Interviewer: The target is a beta family protein from Escherichia coli, or possibly one domain of it.

Target sequence: MKKFNYFPIMKTRDAELKAMSKLSSGVFDHIRPIYELTKSRKAKIAPDGDIHRRMLTIKDIQGERPFILDLTSNEKYINDQIRQLVDEKDGYYEWRYFINLYNHLNIIPMIH

Starting minibinder: NSEDYKLDKEKFEEEGMDFEATDNPNIVLIDGITSVVEVAEDEDNIVFVIQPEGSDSAILAIINFEGDEPTYSILRIQ

Predicted complex (target, then binder):
Amino acid sequence: MKKFNYFPIMKTRDAELKAMSKLSSGVFDHIRPIYELTKSRKAKIAPDGDIHRRMLTIKDIQGERPFILDLTSNEKYINDQIRQLVDEKDGYYEWRYFINLYNHLNIIPMIH
Amino acid sequence: NSEDYKLDKEKFEEEGMDFEATDNPNIVLIDGITSVVEVAEDEDNIVFVIQPEGSDSAILAIINFEGDEPTYSILRIQ
Repeated sequence: MKKFNYFPIMKTRDAELKAMSKLSSGVFDHIRPIYELTKSRKAKIAPDGDIHRRMLTIKDIQGERPFILDLTSNEKYINDQIRQLVDEKDGYYEWRYFINLYNHLNIIPMIH
Repeated sequence: NSEDYKLDKEKFEEEGMDFEATDNPNIVLIDGITSVVEVAEDEDNIVFVIQPEGSDSAILAIINFEGDEPTYSILRIQ
């Protein structure tokens, strides 16, 4: 049977990430997820949330599997980190720096 | 509304799937195939992860509460 590449769009909210973590490995053979990065829940060490916490969870789910990374436009889930990443200055310098920081992951970055 | 949010047969039928609940809340039938249901929740979403036995497929039923009314999405991965 031909492998089908399906591109589910998932925000990096707790429920959606947990749901992805429950999928069997065989299911991942059929998908290329698009993760819309959101801030994490607020915590003492991250009072406005932290997108790096979401990246760690994505790493645990995806392992070596490629995925597409985008940024949420929903104001409820945006913090200053995300606002910095969508800044167009210097050809999206901050976005490119962020992607390079995670160059050990198979990220396919969404073009802004 | 105070009603519990549940998997809805009509939503599955709109996507071309026959849905039947069972006496076990963790088990449903999708096109007659026994399927395990797991639930993931946060303050804005309920996600039902449905994985039919013996296949590499999955169904995600997502109920989102961000707006004024809940929205229901069904993603079929096959």

Designer: Every structure and binding outcome here comes from a prediction model, and none is measured.

Interviewer: In the first round, is binding preserved when the binder carries p.Asn45Gln, p.Ser55Gly and p.Asp56Ile?

Designer: Preserved and improved, the model predicts, so this becomes the incumbent, the design to beat. Gln45 keeps the hydrogen bond to target Glu16, and its longer side chain also rests against that residue. Position 55 makes no lasting contact either way, and Ile56 trades aspartate's packing against target Gly26 for glancing contacts. Some hydrogen bonds disappear elsewhere, and no single mutation can take the credit.

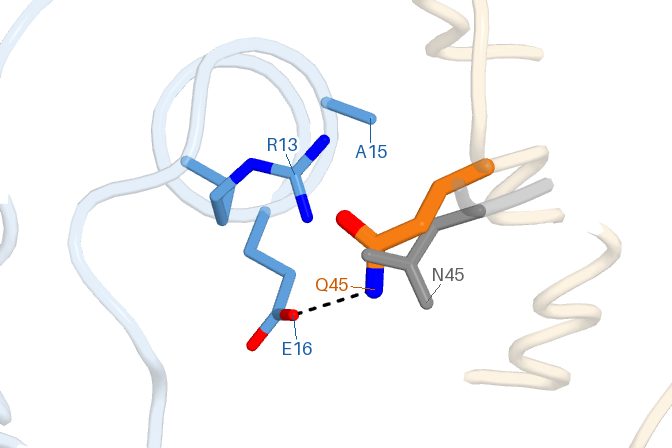
Binder p.Asn45Gln near target Arg13, Ala15 and Glu16, with the old side chain gray, the new one orange and target residues blue. In every panel, a dashed line is a polar contact in that particular model; a bond that most other predictions lack is treated as absent in the text.

Interviewer: Is the interaction likely to be reinforced by p.Glu38Lys, p.Ile56Lys and p.Leu75Glu?

Designer: No, likely badly undermined, and the model cannot place the variant reliably. Glu38 forms a salt bridge with target Lys22, so a lysine there plausibly turns attraction into repulsion. The other mutations put charges where hydrophobic side chains skim the target, and may share the blame.

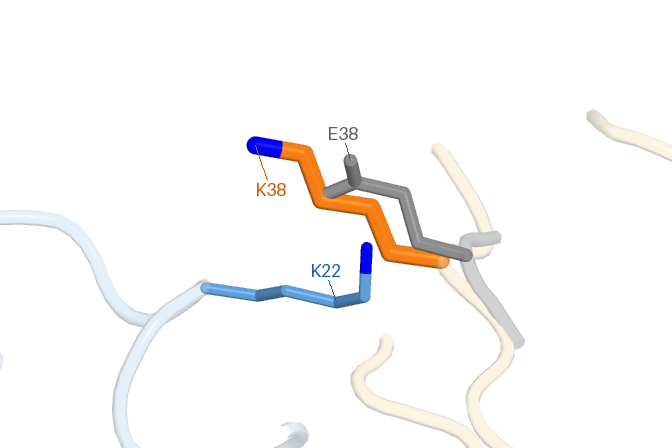
Binder p.Glu38Lys beside target Lys22, overlaid on the incumbent's pose.

Interviewer: Predict the consequence of p.Glu41Thr, p.Asp42Tyr and p.Ile62Thr for target engagement.

Designer: Probably much weaker engagement, with no dependable binding arrangement. Glu41 only grazes the target and Ile62 has no stable contact, but Asp42 nestles against target Asp14 and Ala15, hydrogen bonding to the Ala15 backbone. A bulky tyrosine may not fit there, even though it removes a charge close to the like-charged Asp14.

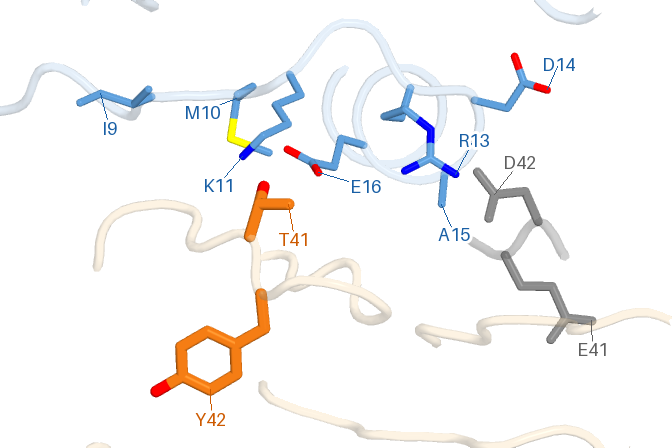
Binder p.Asp42Tyr and p.Glu41Thr near target Arg13, Asp14 and Ala15, overlaid on the incumbent's pose.

Interviewer: Are p.Val39Ser and p.Ile77Trp deleterious to binding?

Designer: Yes, predicted to be strongly deleterious, leaving the complex uncertain. Val39 just brushes target Lys22, while Ile77 lies against target Tyr6. Tryptophan may be too large, or serine may weaken the binder's third strand, since it favors sheets less than valine does.

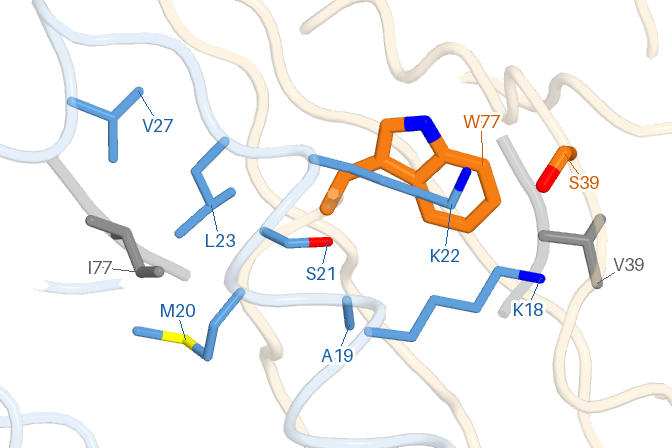
Binder p.Ile77Trp and p.Val39Ser with target Lys22, Leu23 and Val27, overlaid on the incumbent's pose.

Interviewer: Does p.Ile62Phe tend to improve or spoil binding?

Designer: It tends to improve predicted binding, and joins the incumbent. Isoleucine, on the fifth strand, has no lasting contact, whereas phenylalanine reaches target Met10 and Glu16. This mutation comes alone, so the gain is its own, probably because the larger ring fills space between the two proteins.

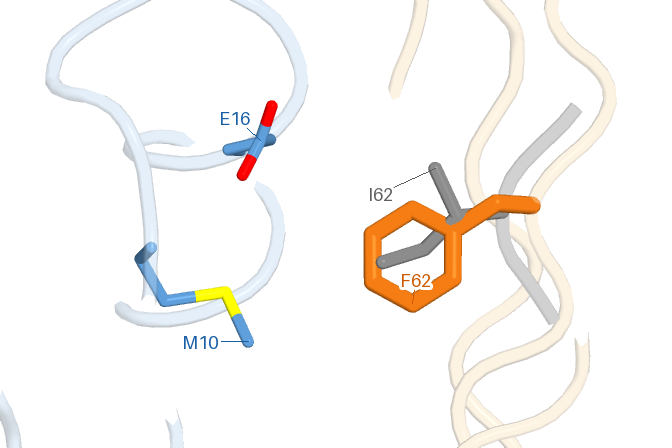
Binder p.Ile62Phe with target Met10 and Glu16.

Interviewer: Is binding preserved in the p.Asn64Asp variant?

Designer: Yes, essentially preserved in the prediction, and the incumbent stays. Unlike the asparagine, Asp64 forms a salt bridge with target Arg13, but binder Asp44 loses its own bridge to that arginine. The target seems merely to change partners.

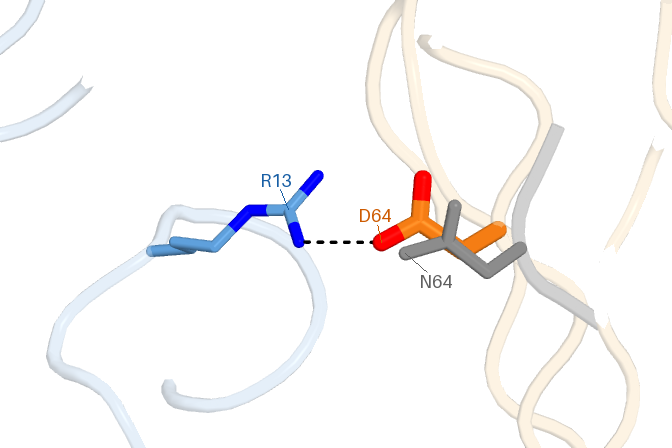
Binder p.Asn64Asp with target Arg13.

Interviewer: Is the interaction likely to be reinforced by p.Phe48Trp and p.Ile63Leu together with p.Asn64Asp?

Designer: No, likely left as is, so none is kept. Target Arg13 again switches from binder Asp44 to Asp64. Positions 48 and 63 stay out of regular contact, and these conservative replacements appear tolerated.

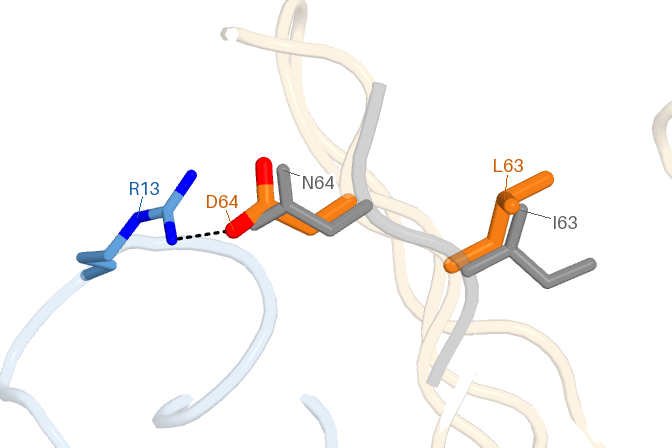
Binder p.Asn64Asp and p.Ile63Leu with target Arg13.

Interviewer: What should p.Val39Asn, p.Ala40Gln and p.Leu75Arg do to engagement?

Designer: Probably weaken it greatly. Ala40 sits against Lys18 and Ala19 on a target helix. Glutamine also reaches Ala15, but the binder shifts, losing salt bridges and the hydrogen bond from its Gln45 to target Glu16. Arg75 gives up leucine's contact with target Pro8, and Asn39 no longer brushes target Lys22. Crowding at position 40 is one possible cause.

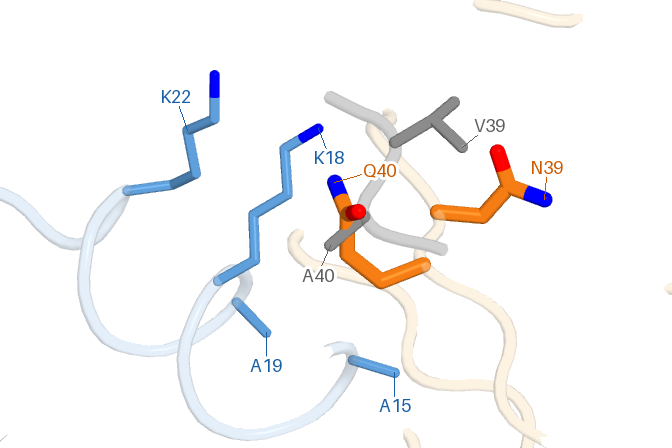
Binder p.Ala40Gln and p.Val39Asn with target Ala15, Lys18, Ala19 and Lys22.

Interviewer: Are p.Phe19Leu and p.Asp68Pro deleterious?

Designer: No, they are predicted to be advantageous, and both enter the incumbent. Neither position has a steady contact with the target, before or after. Binder Asp42 regains a hydrogen bond to the backbone of target Asp14, so the effect may be indirect, perhaps through proline stiffening a loop. The contacts do not settle it.

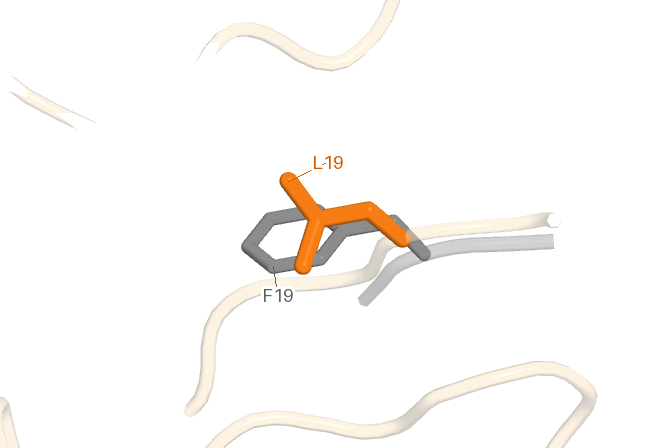
Binder p.Phe19Leu, with no target residue close enough to draw.

Interviewer: Do p.Glu38Leu and p.Asp42Thr tend to improve or spoil binding?

Designer: They tend to spoil it severely in the model, which finds no trustworthy placement. Leucine removes the acid lying against target Lys22. Threonine removes the carboxylate that hydrogen bonds to the backbone of target Asp14 and Ala15. Aspartate suits exposed backbone amides at the start of a helix, and a hydroxyl may be a poor substitute.

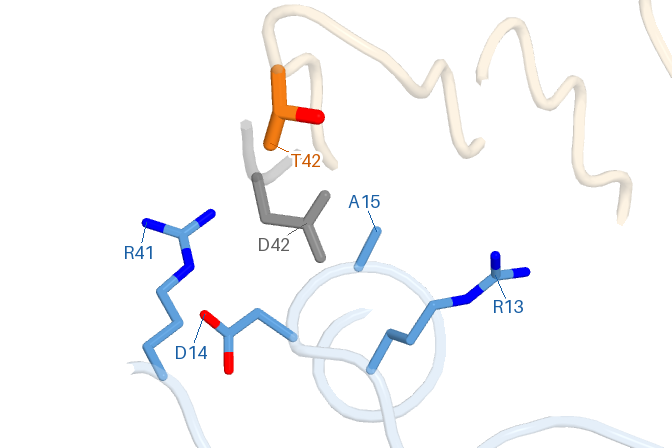
Binder p.Asp42Thr near target Arg13, Asp14, Ala15 and Arg41.

Interviewer: Is binding preserved with p.Gln45Asn and p.Ile56Asp?

Designer: No, predicted binding is sharply reduced, and the docking becomes unreliable. Gln45 lies against target Ala15 and Glu16, hydrogen bonding to the latter, while Ile56 now meets target Gly26 and His30. The shorter asparagine may lose packing. Still, both mutations restore starting residues, so their effect seems to depend on the rest of the binder.

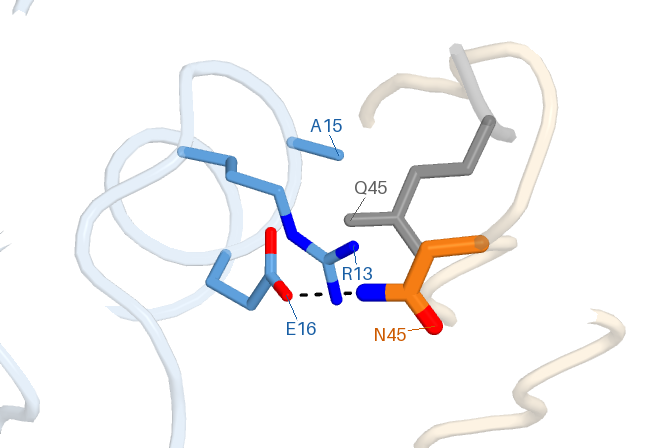
Binder p.Gln45Asn near target Arg13, Ala15 and Glu16.

Interviewer: Are p.Asp44Ser, p.Ile56Leu and p.Gln78Glu likely to reinforce the interaction?

Designer: No, they likely undermine it heavily, and no convincing complex emerges. Asp44, in a loop, forms salt bridges with target Arg13 and Lys76 and a hydrogen bond with Tyr77. Serine cannot supply that charge, making it the main suspect, since the change at 56 is conservative and Gln78 hardly meets the target.

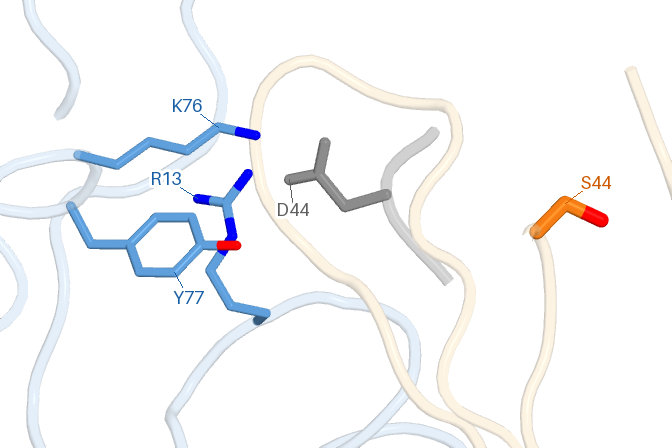
Binder p.Asp44Ser near target Arg13, Lys76 and Tyr77, overlaid on the incumbent's pose.

Interviewer: Predict the consequence of p.Glu38Gln, p.Glu41Met and p.Glu43Asp.

Designer: Probably far weaker engagement. Gln38 still rests against target Lys22, and Met41 remains marginal. The shorter Asp43 pairs with target Arg41 instead of Arg13, and binder Leu60 loses target Met10. These modest changes do not clearly explain such a drop, though removing acids opposite target lysines may contribute.

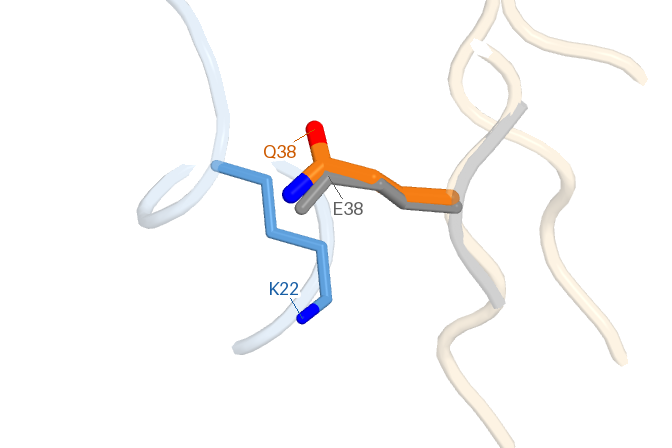
Binder p.Glu38Gln with target Lys22.

Interviewer: Are p.Gln45Phe, p.Gln51Asn and p.Glu66Leu deleterious?

Designer: Yes, the prediction is severely deleterious, with the binder's position left in doubt. Phenylalanine cannot keep the hydrogen bond to target Glu16. Asparagine may be too short to reach the backbone of target Lys22 and Ser24. Leucine cannot replace Glu66's salt bridge to target Lys76 or its hydrogen bond to Tyr77. Any of these could matter.

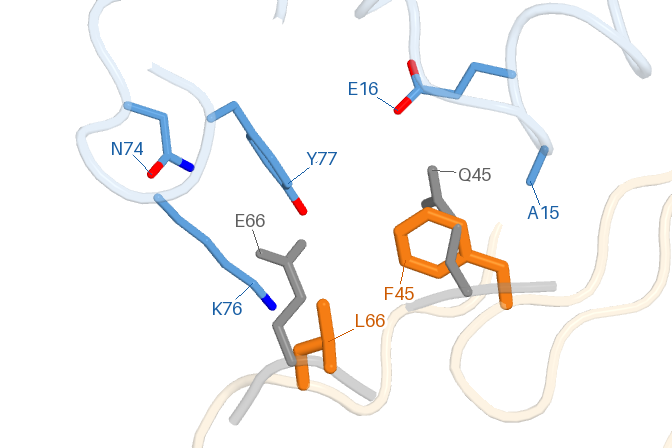
Binder p.Gln45Phe and p.Glu66Leu near target Glu16, Lys76 and Tyr77, overlaid on the incumbent's pose.

Interviewer: Does p.Gln51Arg tend to improve or spoil binding?

Designer: It tends to spoil predicted binding, and badly. Arginine keeps the hydrogen bond to the backbone of target Lys22 but loses the one to Ser24, along with the packing against Leu23. Binder Asp42 and Asp44 lose contacts too. Glutamine's amide can both donate and accept hydrogen bonds while arginine only donates, which may be why it fits this backbone better.

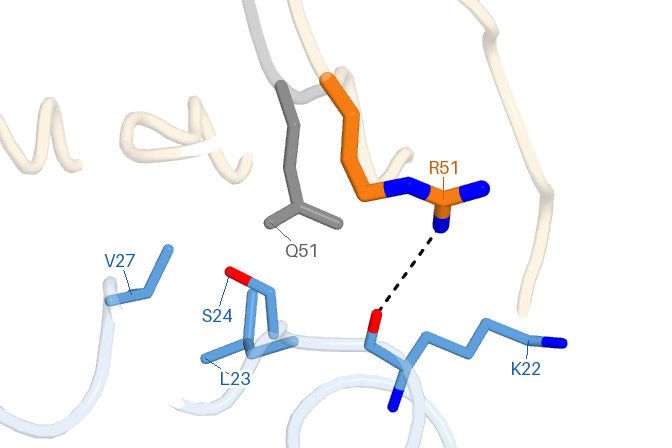
Binder p.Gln51Arg with target Lys22, Leu23, Ser24 and Val27.

Interviewer: Is binding preserved in the p.Asp44Pro variant?

Designer: No, it is expected to fall steeply, and the model settles on no reliable arrangement. Proline offers nothing to replace aspartate's polar links with target Arg13, Lys76 and Tyr77. It may also distort the loop, but the similar result in the serine-containing variant suggests the acid matters.

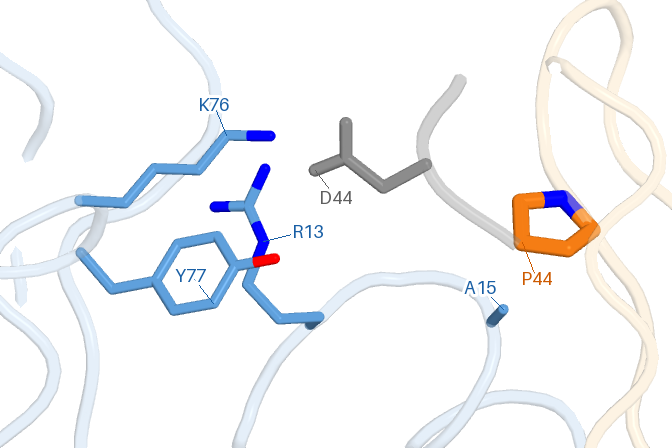
Binder p.Asp44Pro near target Arg13, Lys76 and Tyr77, overlaid on the incumbent's pose.

Interviewer: Is the interaction likely to be reinforced by p.Gln45Glu and p.Ile56Asp?

Designer: Yes, likely reinforced, and this becomes the incumbent. Glu45 gains a salt bridge to target Lys11. It still rests against target Glu16, despite their like charges and the lost hydrogen bond. Asp56 keeps the contact with target Gly26 and the backbone hydrogen bond to His30. The variant pairing Asp56 with Asn45 fares far worse and differs only at 45, so glutamate clearly beats asparagine here, plausibly through its reach and charge.

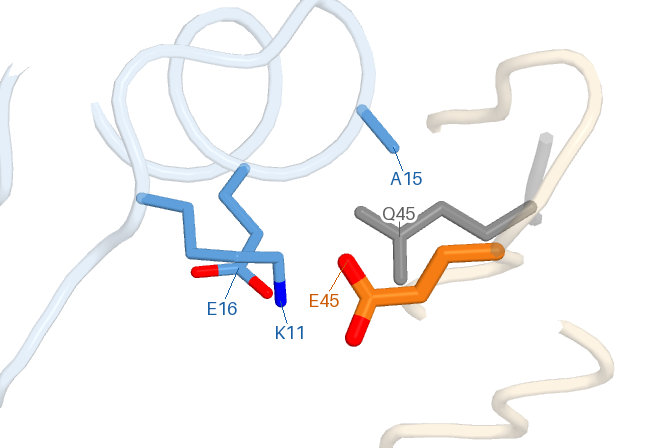
Binder p.Gln45Glu with target Lys11, Ala15 and Glu16.

Interviewer: What consequence do you predict for p.Glu38Asp and p.Asp42Ser?

Designer: Probably much weaker engagement, so the incumbent stands. Asp38 still touches target Lys22 but loses the salt bridge the incumbent makes there, suggesting that length matters as well as charge. Ser42 stays against target Ala15 without the hydrogen bonds to the target backbone. Binder Glu43 and Asp44 both lose target Arg13, and new contacts elsewhere evidently do not compensate.

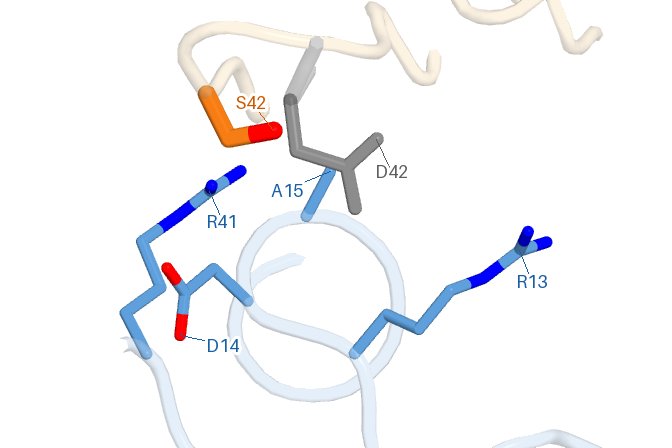
Binder p.Asp42Ser near target Arg13, Asp14, Ala15 and Arg41.

Interviewer: Which design comes out best overall?

Designer: The one carrying p.Phe19Leu, p.Asn45Glu, p.Ser55Gly, p.Ile62Phe and p.Asp68Pro, with position 56 back at aspartate. It is predicted to bind far better than the start, through a confidently modelled interface.

Final sequence: NSEDYKLDKEKFEEEGMDLEATDNPNIVLIDGITSVVEVAEDEDEIVFVIQPEGGDSAILAFINFEGPEPTYSILRIQ

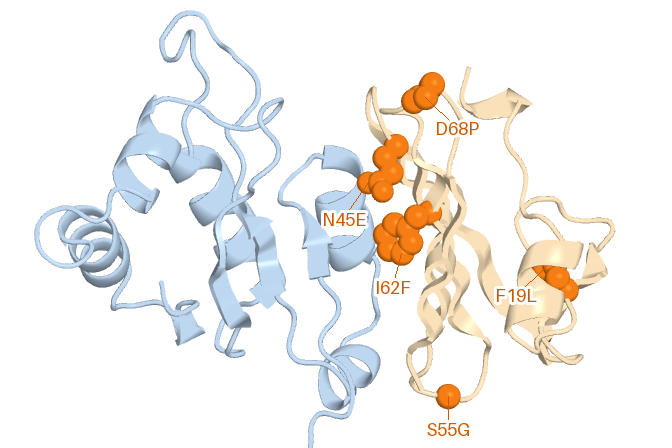
The whole final complex, with the target pale blue, the binder pale orange and side chains that differ from the start as orange spheres.

Interviewer: What does this target want from a binder?

Designer: The predictions favor an acidic stretch from binder positions 42 to 45. Asp42 holds the backbone of target Asp14 and Ala15, Glu43 and Asp44 meet Arg13, Asp44 also engages Lys76 and Tyr77, and Glu45 reaches Lys11. On either side, binder Glu38 pairs with target Lys22 and Glu66 hydrogen bonds to Asn74 and Tyr77. Binder Gln51 supplies an amide for the target backbone at Lys22 and Ser24.

Among these, compact hydrophobic residues, binder Ala40, Val47 and Val49, cover the target helix around Ala15 and Ala19. Binder Ala58, Leu75 and Ile77 meet target Val27, Pro8 and Ile31, and an aromatic ring at 62 reaches target Met10.

The predictions disfavor proline at 44 and arginine at 51, each tested alone. On weaker evidence from combined mutations, they disfavor removing or shortening the interface acids and adding bulk at 40, 42 or 77. An extra acid that merely takes Arg13 from another brings no predicted gain.